This document concerns a dUTPase from Bacillota, possibly one domain of the full protein, and a 70-residue minibinder designed against it.

Target sequence: MTINLNDLFAKQRELDAHIQANHHLTYASTREKRLLALLVELGEFANETRAFKFWSLKSPSPIEKILDEYADGMHFFLSLGIDIGSEKHIYQMEMPPLDLTNQVLQVYHLIDVMGQSLTVATFEAAFASFLNIPLLLGRGPDDVIGAYYQKLGVNYKRQQEKY
Starting binder sequence: GFSKWKLIILIIILILIKRYLEEAYEEGLTEEEMEKEVDEYISNLKVFTEESKEFLKKHAKKIIRAIVNR

Modelled complex:
Amino acid sequence: MTINLNDLFAKQRELDAHIQANHHLTYASTREKRLLALLVELGEFANETRAFKFWSLKSPSPIEKILDEYADGMHFFLSLGIDIGSEKHIYQMEMPPLDLTNQVLQVYHLIDVMGQSLTVATFEAAFASFLNIPLLLGRGPDDVIGAYYQKLGVNYKRQQEKY
Amino acid sequence: GFSKWKLIILIIILILIKRYLEEAYEEGLTEEEMEKEVDEYISNLKVFTEESKEFLKKHAKKIIRAIVNR
């Protein structure tokens, strides 16, 4: 499945510019904090899906809450991509050969690689792996894009009608 | 050794494991049962190295003792 993130990258750039102007920040000055935040948000996502559950009777959170936490991770990935100058905005979502738990761990591994050497290549590998997670939840490109806009309080359907 | 990012990742994973160990304790598992379950779970993880798994197991045991001795 193809996911087109052009509008999301454009929106994230606007958001980042606003935050940076208001707090006198730069991409460089916040890079490590944004990497840390990404790791934390991936953990919150894993918590809502109960990906590391091995014994409890509790069910995962509703899909809307799971996608809301996923969207937080998406914000930090998009921001890091703009920071490093990745121009790849169209990705192929592919079903990973791993279960959800191990796919989350694979994304963590690739973020570690990215953190040691933040380049376009290491970013795009980590981001592609993260973009495959929704397929394990039975969710596709429109679910991901919709969750991003839902987090911002923007009606995704109204955005499509305007553009 | 671990990179700083790898160490942070392992700590985040331990925080998630701690939450599940707290649930296990509240549901009546013994210290021994909690250790067995978490050791098996960590051993079956596919992505981590053996060094990372040993780190997780070692600190999970400390977490279990802290939970049981509250």

Everything said here about structure or binding is the output of computation, not of a laboratory measurement.

The first candidate carries K4R/E27I/L29Y. In the starting binder, K4 near the beginning of helix 1 forms a salt bridge with target E32. E27, toward the end of the same helix, and L29, in the loop that follows, both lie against target W55. The triple swap is predicted to be deleterious, so the starting design remains the running best. R4 keeps the salt bridge and Y29 still covers W55, but I27 hardly reaches that residue. The weakened contact at position 27 may contribute, though the three swaps cannot be separated.

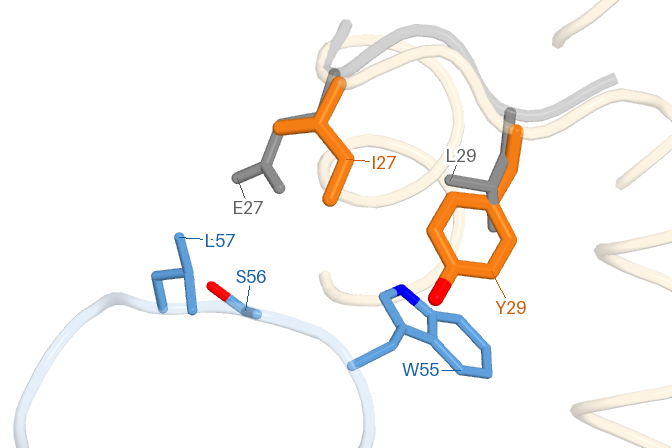
Close-up of E27I and L29Y beside target W55, S56 and L57, with the old side chains gray, the new ones orange and the target's residues blue. Here and below, any dashes link polar atoms that lie close in one sampled model; the description keeps to bonds found in a majority of the models.

The second candidate, also built on the starting design, is E23Q/Y41V. E23, on helix 1, forms salt bridges with target R50 and K58 and a hydrogen bond to S56. Y41, on helix 2, rests against target F52 and F54. The modelled interaction gets much weaker, and neither swap is kept. Q23 retains the hydrogen bond to S56 but has no charge with which to pair R50 and K58, while the smaller V41 touches only F54. Both losses plausibly matter, and the pair does not show which costs more.

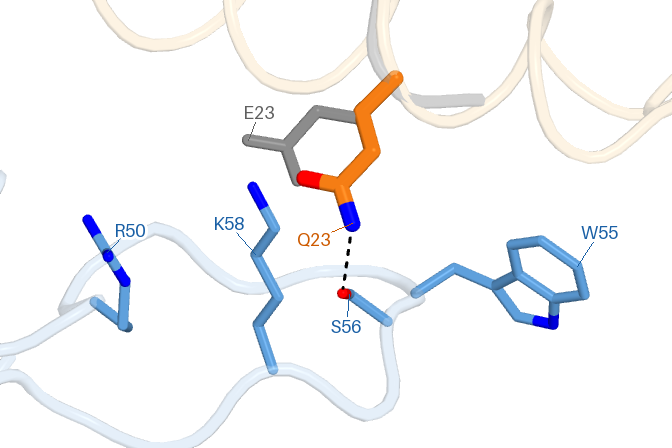
Close-up of E23Q beside target R50, W55, S56 and K58.

Next comes Y20E/L45F. Y20, on helix 1, lies across target R50, F52, K53 and F54, and L45, in the loop after helix 2, touches target L105. This candidate is expected to be a stronger binder, and it becomes the running best. E20 still contacts F52, K53 and F54 and adds hydrogen bonds to the backbone of F54, W55 and S56. F45 keeps L105 and also reaches F52. A likely reason is that a negatively charged, hydrogen-bonding side chain suits a stretch that contains R50 and K53, but the larger F45 may share the credit.

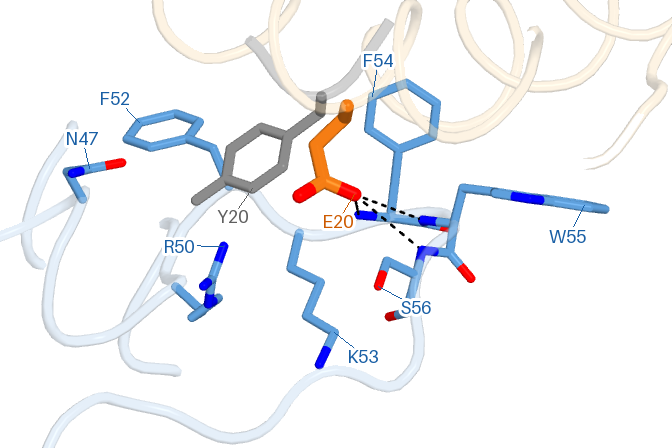
Close-up of Y20E beside target N47, R50, F52, K53, F54, W55 and S56.

On this new background, the next candidate is E23Y/A24V/V47L. E23 makes its salt bridge with target K58 and its hydrogen bond to S56, and its neighbor A24 sits against W55. V47, in the loop after helix 2, contacts target N102, L105 and Q106. The combination is predicted to be strongly deleterious, and the running best stands. Y23 lies against R50 and K58 without pairing their charge, V24 shifts to F54 and S56, and L47 keeps only Q106. E20 also loses its hydrogen bonds to the backbone of F54 and W55. Losing the acid at position 23 is one probable cause among several.

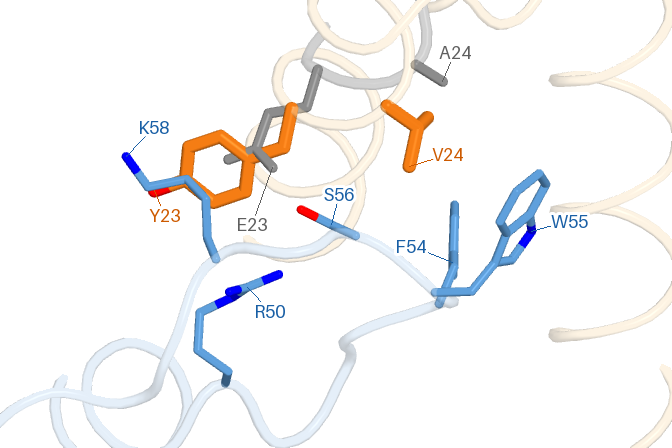
Close-up of E23Y and A24V beside target R50, F54, W55, S56 and K58.

The following candidate, I9E/I12M/L29W, mostly alters the first half of helix 1. I9 rests against target L39, Y108 and D112, I12 against L39, and L29 against W55. The modelled interaction gets much weaker, so all three swaps are dropped. E9 touches the same three residues and gains a hydrogen bond to the backbone of D112, but its negative charge now lies close to that of D112. M12 moves from L39 to V40, and W29 stays on W55. Repulsion between like charges at position 9 is a reasonable suspect, though not an isolated one.

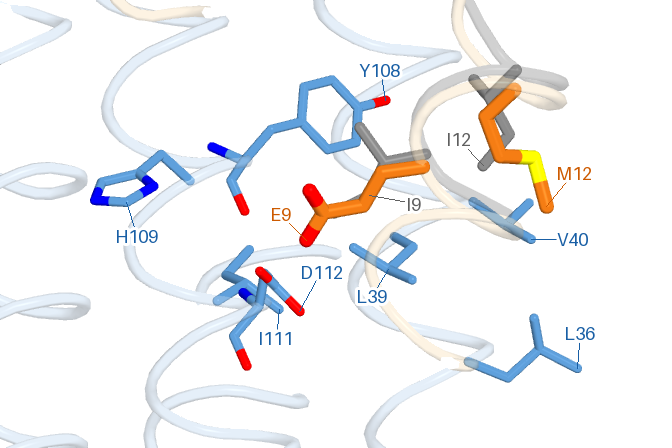
Close-up of I9E and I12M beside target L36, L39, V40, Y108, H109, I111 and D112.

K6M/L7I/E27D is the next candidate, again on helix 1. K6 lies against target D112, L7 has no steady contact with the target, and E27 forms a hydrogen bond to W55. This set is predicted to be beneficial, and all three swaps are carried forward in the new running best. M6 still touches D112, I7 remains without a steady contact, and D27 keeps the hydrogen bond while also lying against W55. The closer engagement of W55 may help, but the contacts do not fully explain the gain or assign it to one swap.

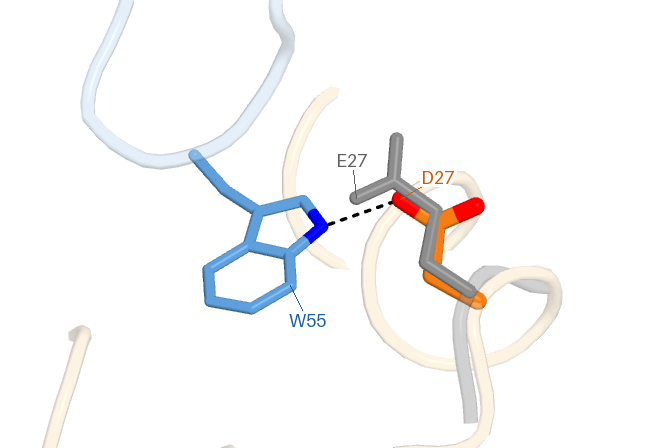
Close-up of E27D beside target W55.

The next candidate is E20W/L21F/F45L. In the running best, E20 forms a salt bridge with target R50, hydrogen bonds to the backbone of F54, W55 and S56, and contacts with K53, F54 and S56. L21 touches F54, and F45 spans F52 and L105. The swaps are predicted to be highly damaging, and the running best is unchanged. W20 covers R50, F52, K53 and W55 but makes none of the former polar contacts. F21 stays on F54, while L45 loses F52. Trading charge for aromatic bulk at position 20 probably hurts, with the reversal at position 45 a possible second cost.

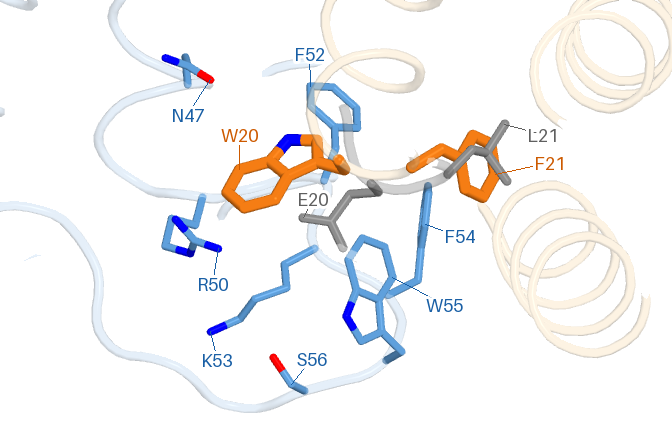
Close-up of E20W and L21F beside target N47, R50, F52, K53, F54, W55 and S56.

Y41F/K62E follows. Y41, on helix 2, makes a hydrogen bond to the backbone of target A51 and lies against F52 and F54. K62, on helix 3, has no steady contact with the target. The pair is predicted to be neutral, and the running best is retained. F41 gives up the hydrogen bond but keeps both phenylalanines and adds T101, while E62 is as remote from the target as K62 was. The simplest inference is that the aromatic ring matters more here than the hydroxyl group.

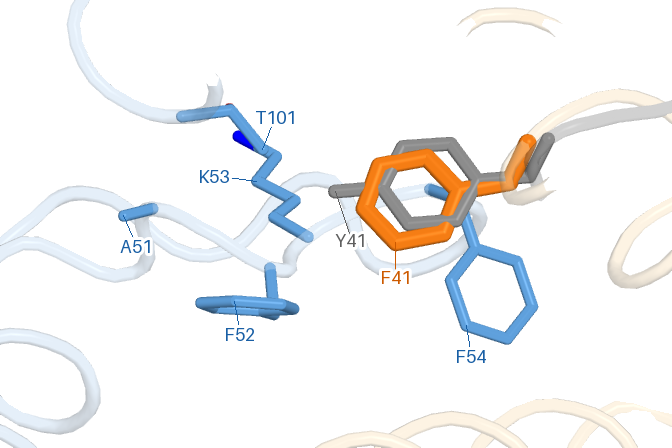
Close-up of Y41F beside target A51, F52, K53, F54 and T101.

The next candidate is E23P/F45M/F48Y. E23 holds its salt bridges with target R50 and K58 and its hydrogen bond to S56. F45 touches F52 and L105, and F48, in the same loop, touches L105. The result is expected to be a far weaker binder, and nothing is carried forward. P23 has no steady contact with the target, M45 keeps L105 but not F52, and Y48 adds a hydrogen bond to the backbone of L105. Proline can form neither the salt bridges nor the hydrogen bond of E23, which likely accounts for part of the loss.

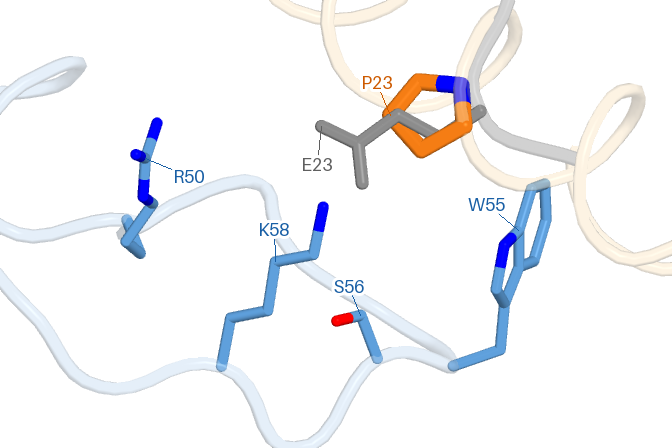
Close-up of E23P beside target R50, W55, S56 and K58.

E20N/E23K/F48Y changes both helix 1 acids at once. E20 pairs with target R50 and hydrogen-bonds to the backbone of F54, W55 and S56. E23 pairs with R50 and K58, and F48 rests against L105. The modelled interaction gets weaker, and the running best stays. N20 makes hydrogen bonds to the backbone of F52, F54 and W55 but has no charge to offer R50. K23 turns to W55, and Y48 again gains a hydrogen bond to the backbone of L105. Removing two negative charges beside a basic patch is the likely problem.

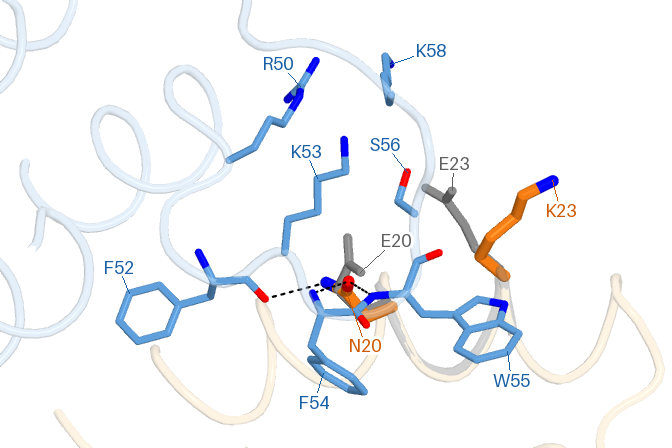
Close-up of E20N and E23K beside target R50, F52, K53, F54, W55, S56 and K58.

K46N/V47L moves to the loop after helix 2. K46 touches target N102 and makes a hydrogen bond to it through its own backbone, while V47 sits among N102, L105 and Q106. The double swap is predicted to be harmful and is not kept. N46 hardly meets N102, and L47 again keeps only Q106. Both positions lose their hold on N102, which may explain the result, although the two effects cannot be divided.

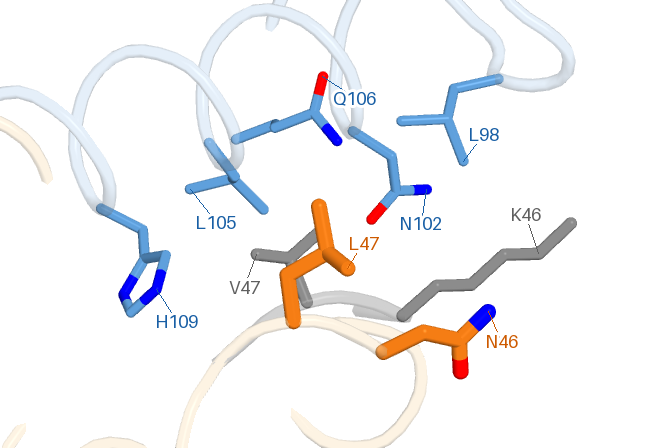
Close-up of V47L and K46N beside target L98, N102, L105, Q106 and H109.

Next is M6N/E23D. M6 lies against target D112, and E23 holds R50, K58 and S56. This candidate is expected to be a weaker binder, so the running best survives. D23 retains both salt bridges and the hydrogen bond to S56, whereas N6 has little contact with D112. The lost contact at position 6 is the clearer change, but the shorter acid at 23 cannot be ruled out as a contributor.

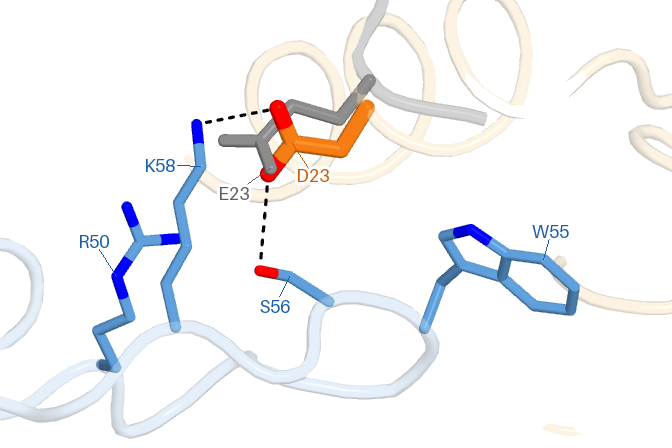
Close-up of E23D beside target R50, W55, S56 and K58.

W5E/I13V/A24P alters three points along helix 1. W5 covers target E32, L35, L36, L39 and G115 and forms a hydrogen bond to the backbone of G115. I13 touches F52, and A24 touches W55. The trio is predicted to be deleterious, and none of it is adopted. E5 keeps only L35 and G115 from that set and brings its negative charge near D112. V13 and P24 hold their old contacts, though E20 loses hydrogen bonds to the backbone of F54 and W55. Replacing a broad aromatic side chain with an acid on this largely greasy, partly acidic surface probably costs the most.

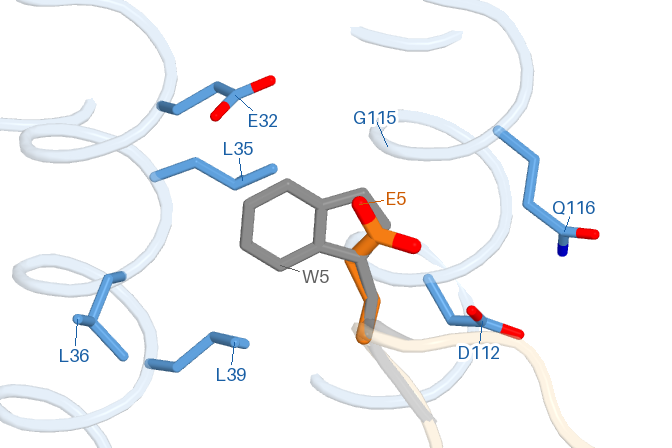
Close-up of W5E beside target E32, L35, L36, L39, D112, G115 and Q116.

The next candidate, L29I/F48L, makes two modest hydrophobic swaps in loops. L29 rests on target W55 and F48 on L105. The pair is predicted to be harmless, leaving the running best in place. I29 still contacts W55 and L48 still contacts L105. Similar greasy side chains appear interchangeable at these two spots, at least when swapped together.

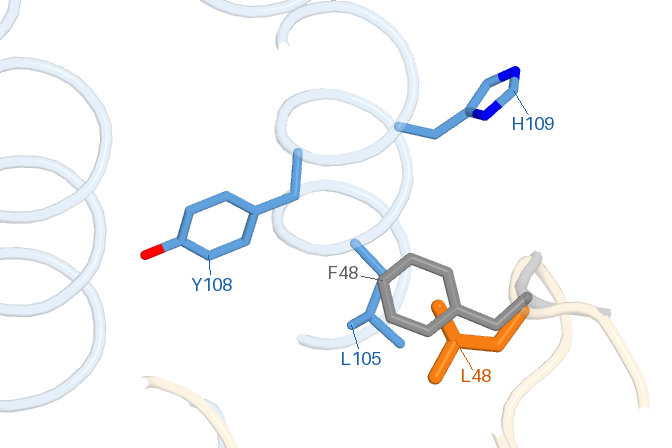
Close-up of F48L beside target L105, Y108 and H109.

I8M/L16Y returns to helix 1. I8 touches target L36 and L39, and L16 touches N47 and F52. The modelled interaction is essentially unchanged, and the running best is kept. M8 has only a faint hold on its two leucines, while Y16 keeps N47 and F52 and adds G43. Elsewhere, E20 loses its salt bridge with R50 but gains a hydrogen bond to S56. Gains and losses may offset one another, which leaves each swap's own effect unknown.

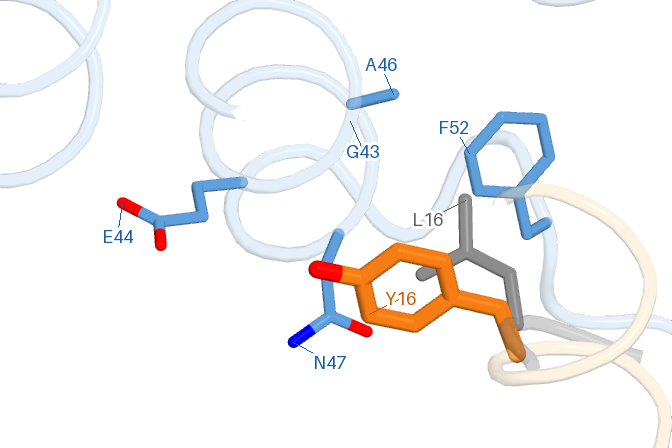
Close-up of L16Y beside target G43, E44, A46, N47 and F52.

The last candidate is E20K/V38F. E20 has its salt bridge with target R50 and its hydrogen bonds to the backbone of F54, W55 and S56, while V38, on helix 2, rests against F54. The double swap is predicted to be damaging, and the running best stands. K20 keeps only a contact with K53, and F38 still touches F54. A positive charge at position 20 faces the target's own basic residues, a likely source of the loss.

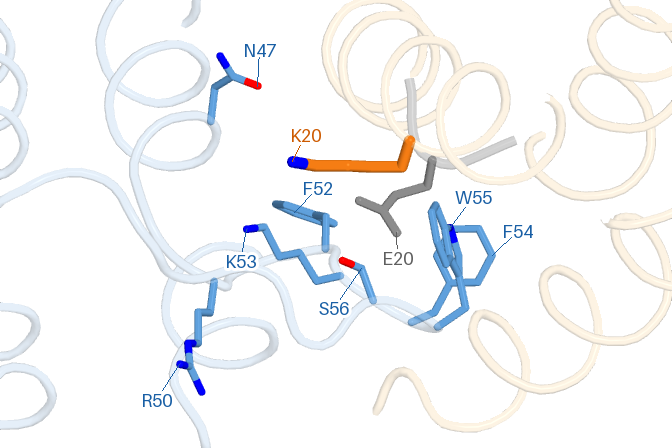
Close-up of E20K beside target N47, R50, F52, K53, F54, W55 and S56.

The overall best is therefore the starting design with K6M/L7I/Y20E/E27D/L45F, which is expected to be a much stronger binder than the starting design.

Final binder sequence: GFSKWMIIILIIILILIKRELEEAYEDGLTEEEMEKEVDEYISNFKVFTEESKEFLKKHAKKIIRAIVNR

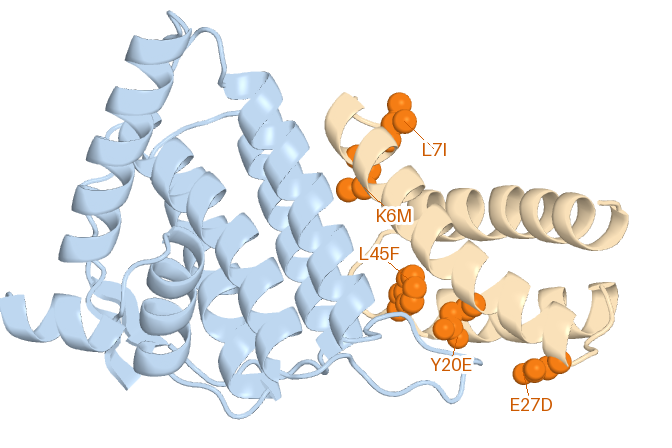
The whole final complex, with the target in pale blue, the binder in pale orange and the side chains that differ from the start as orange spheres.

Taken together, the predictions favor a binder whose first helix changes character along its length. Near its start, W5 and I9 should stay large and hydrophobic against target L35, L39 and neighboring residues. The candidates with an acid at either position, close to D112, are weaker, though other swaps came along. M6 is favored over asparagine on the same reasoning and with the same doubt.

Farther along, positions 20 and 23 call for acids facing target R50, K53 and K58. At 20, glutamate arrives with a gain, and tryptophan, asparagine and lysine each come with a loss. At 23, every replacement of glutamate accompanies a loss. Even aspartate does, although it keeps the salt bridges and its partner swap may be to blame. Aspartate at 27 is compatible with W55, and isoleucine there looks less promising.

Around target F52, F54 and L105, the predictions favor an aromatic residue at 41, where phenylalanine serves about as well as tyrosine, and phenylalanine at 45. Valine at 47 is safer than leucine, which twice loses N102 and L105 in weaker candidates. Positions 29 and 48 appear to accept leucine or isoleucine, and phenylalanine or leucine, respectively. The main things to avoid are acids beside D112, and neutral or basic replacements for the acids that face the basic patch. Because every candidate combines swaps, these remain tendencies rather than separately proven rules.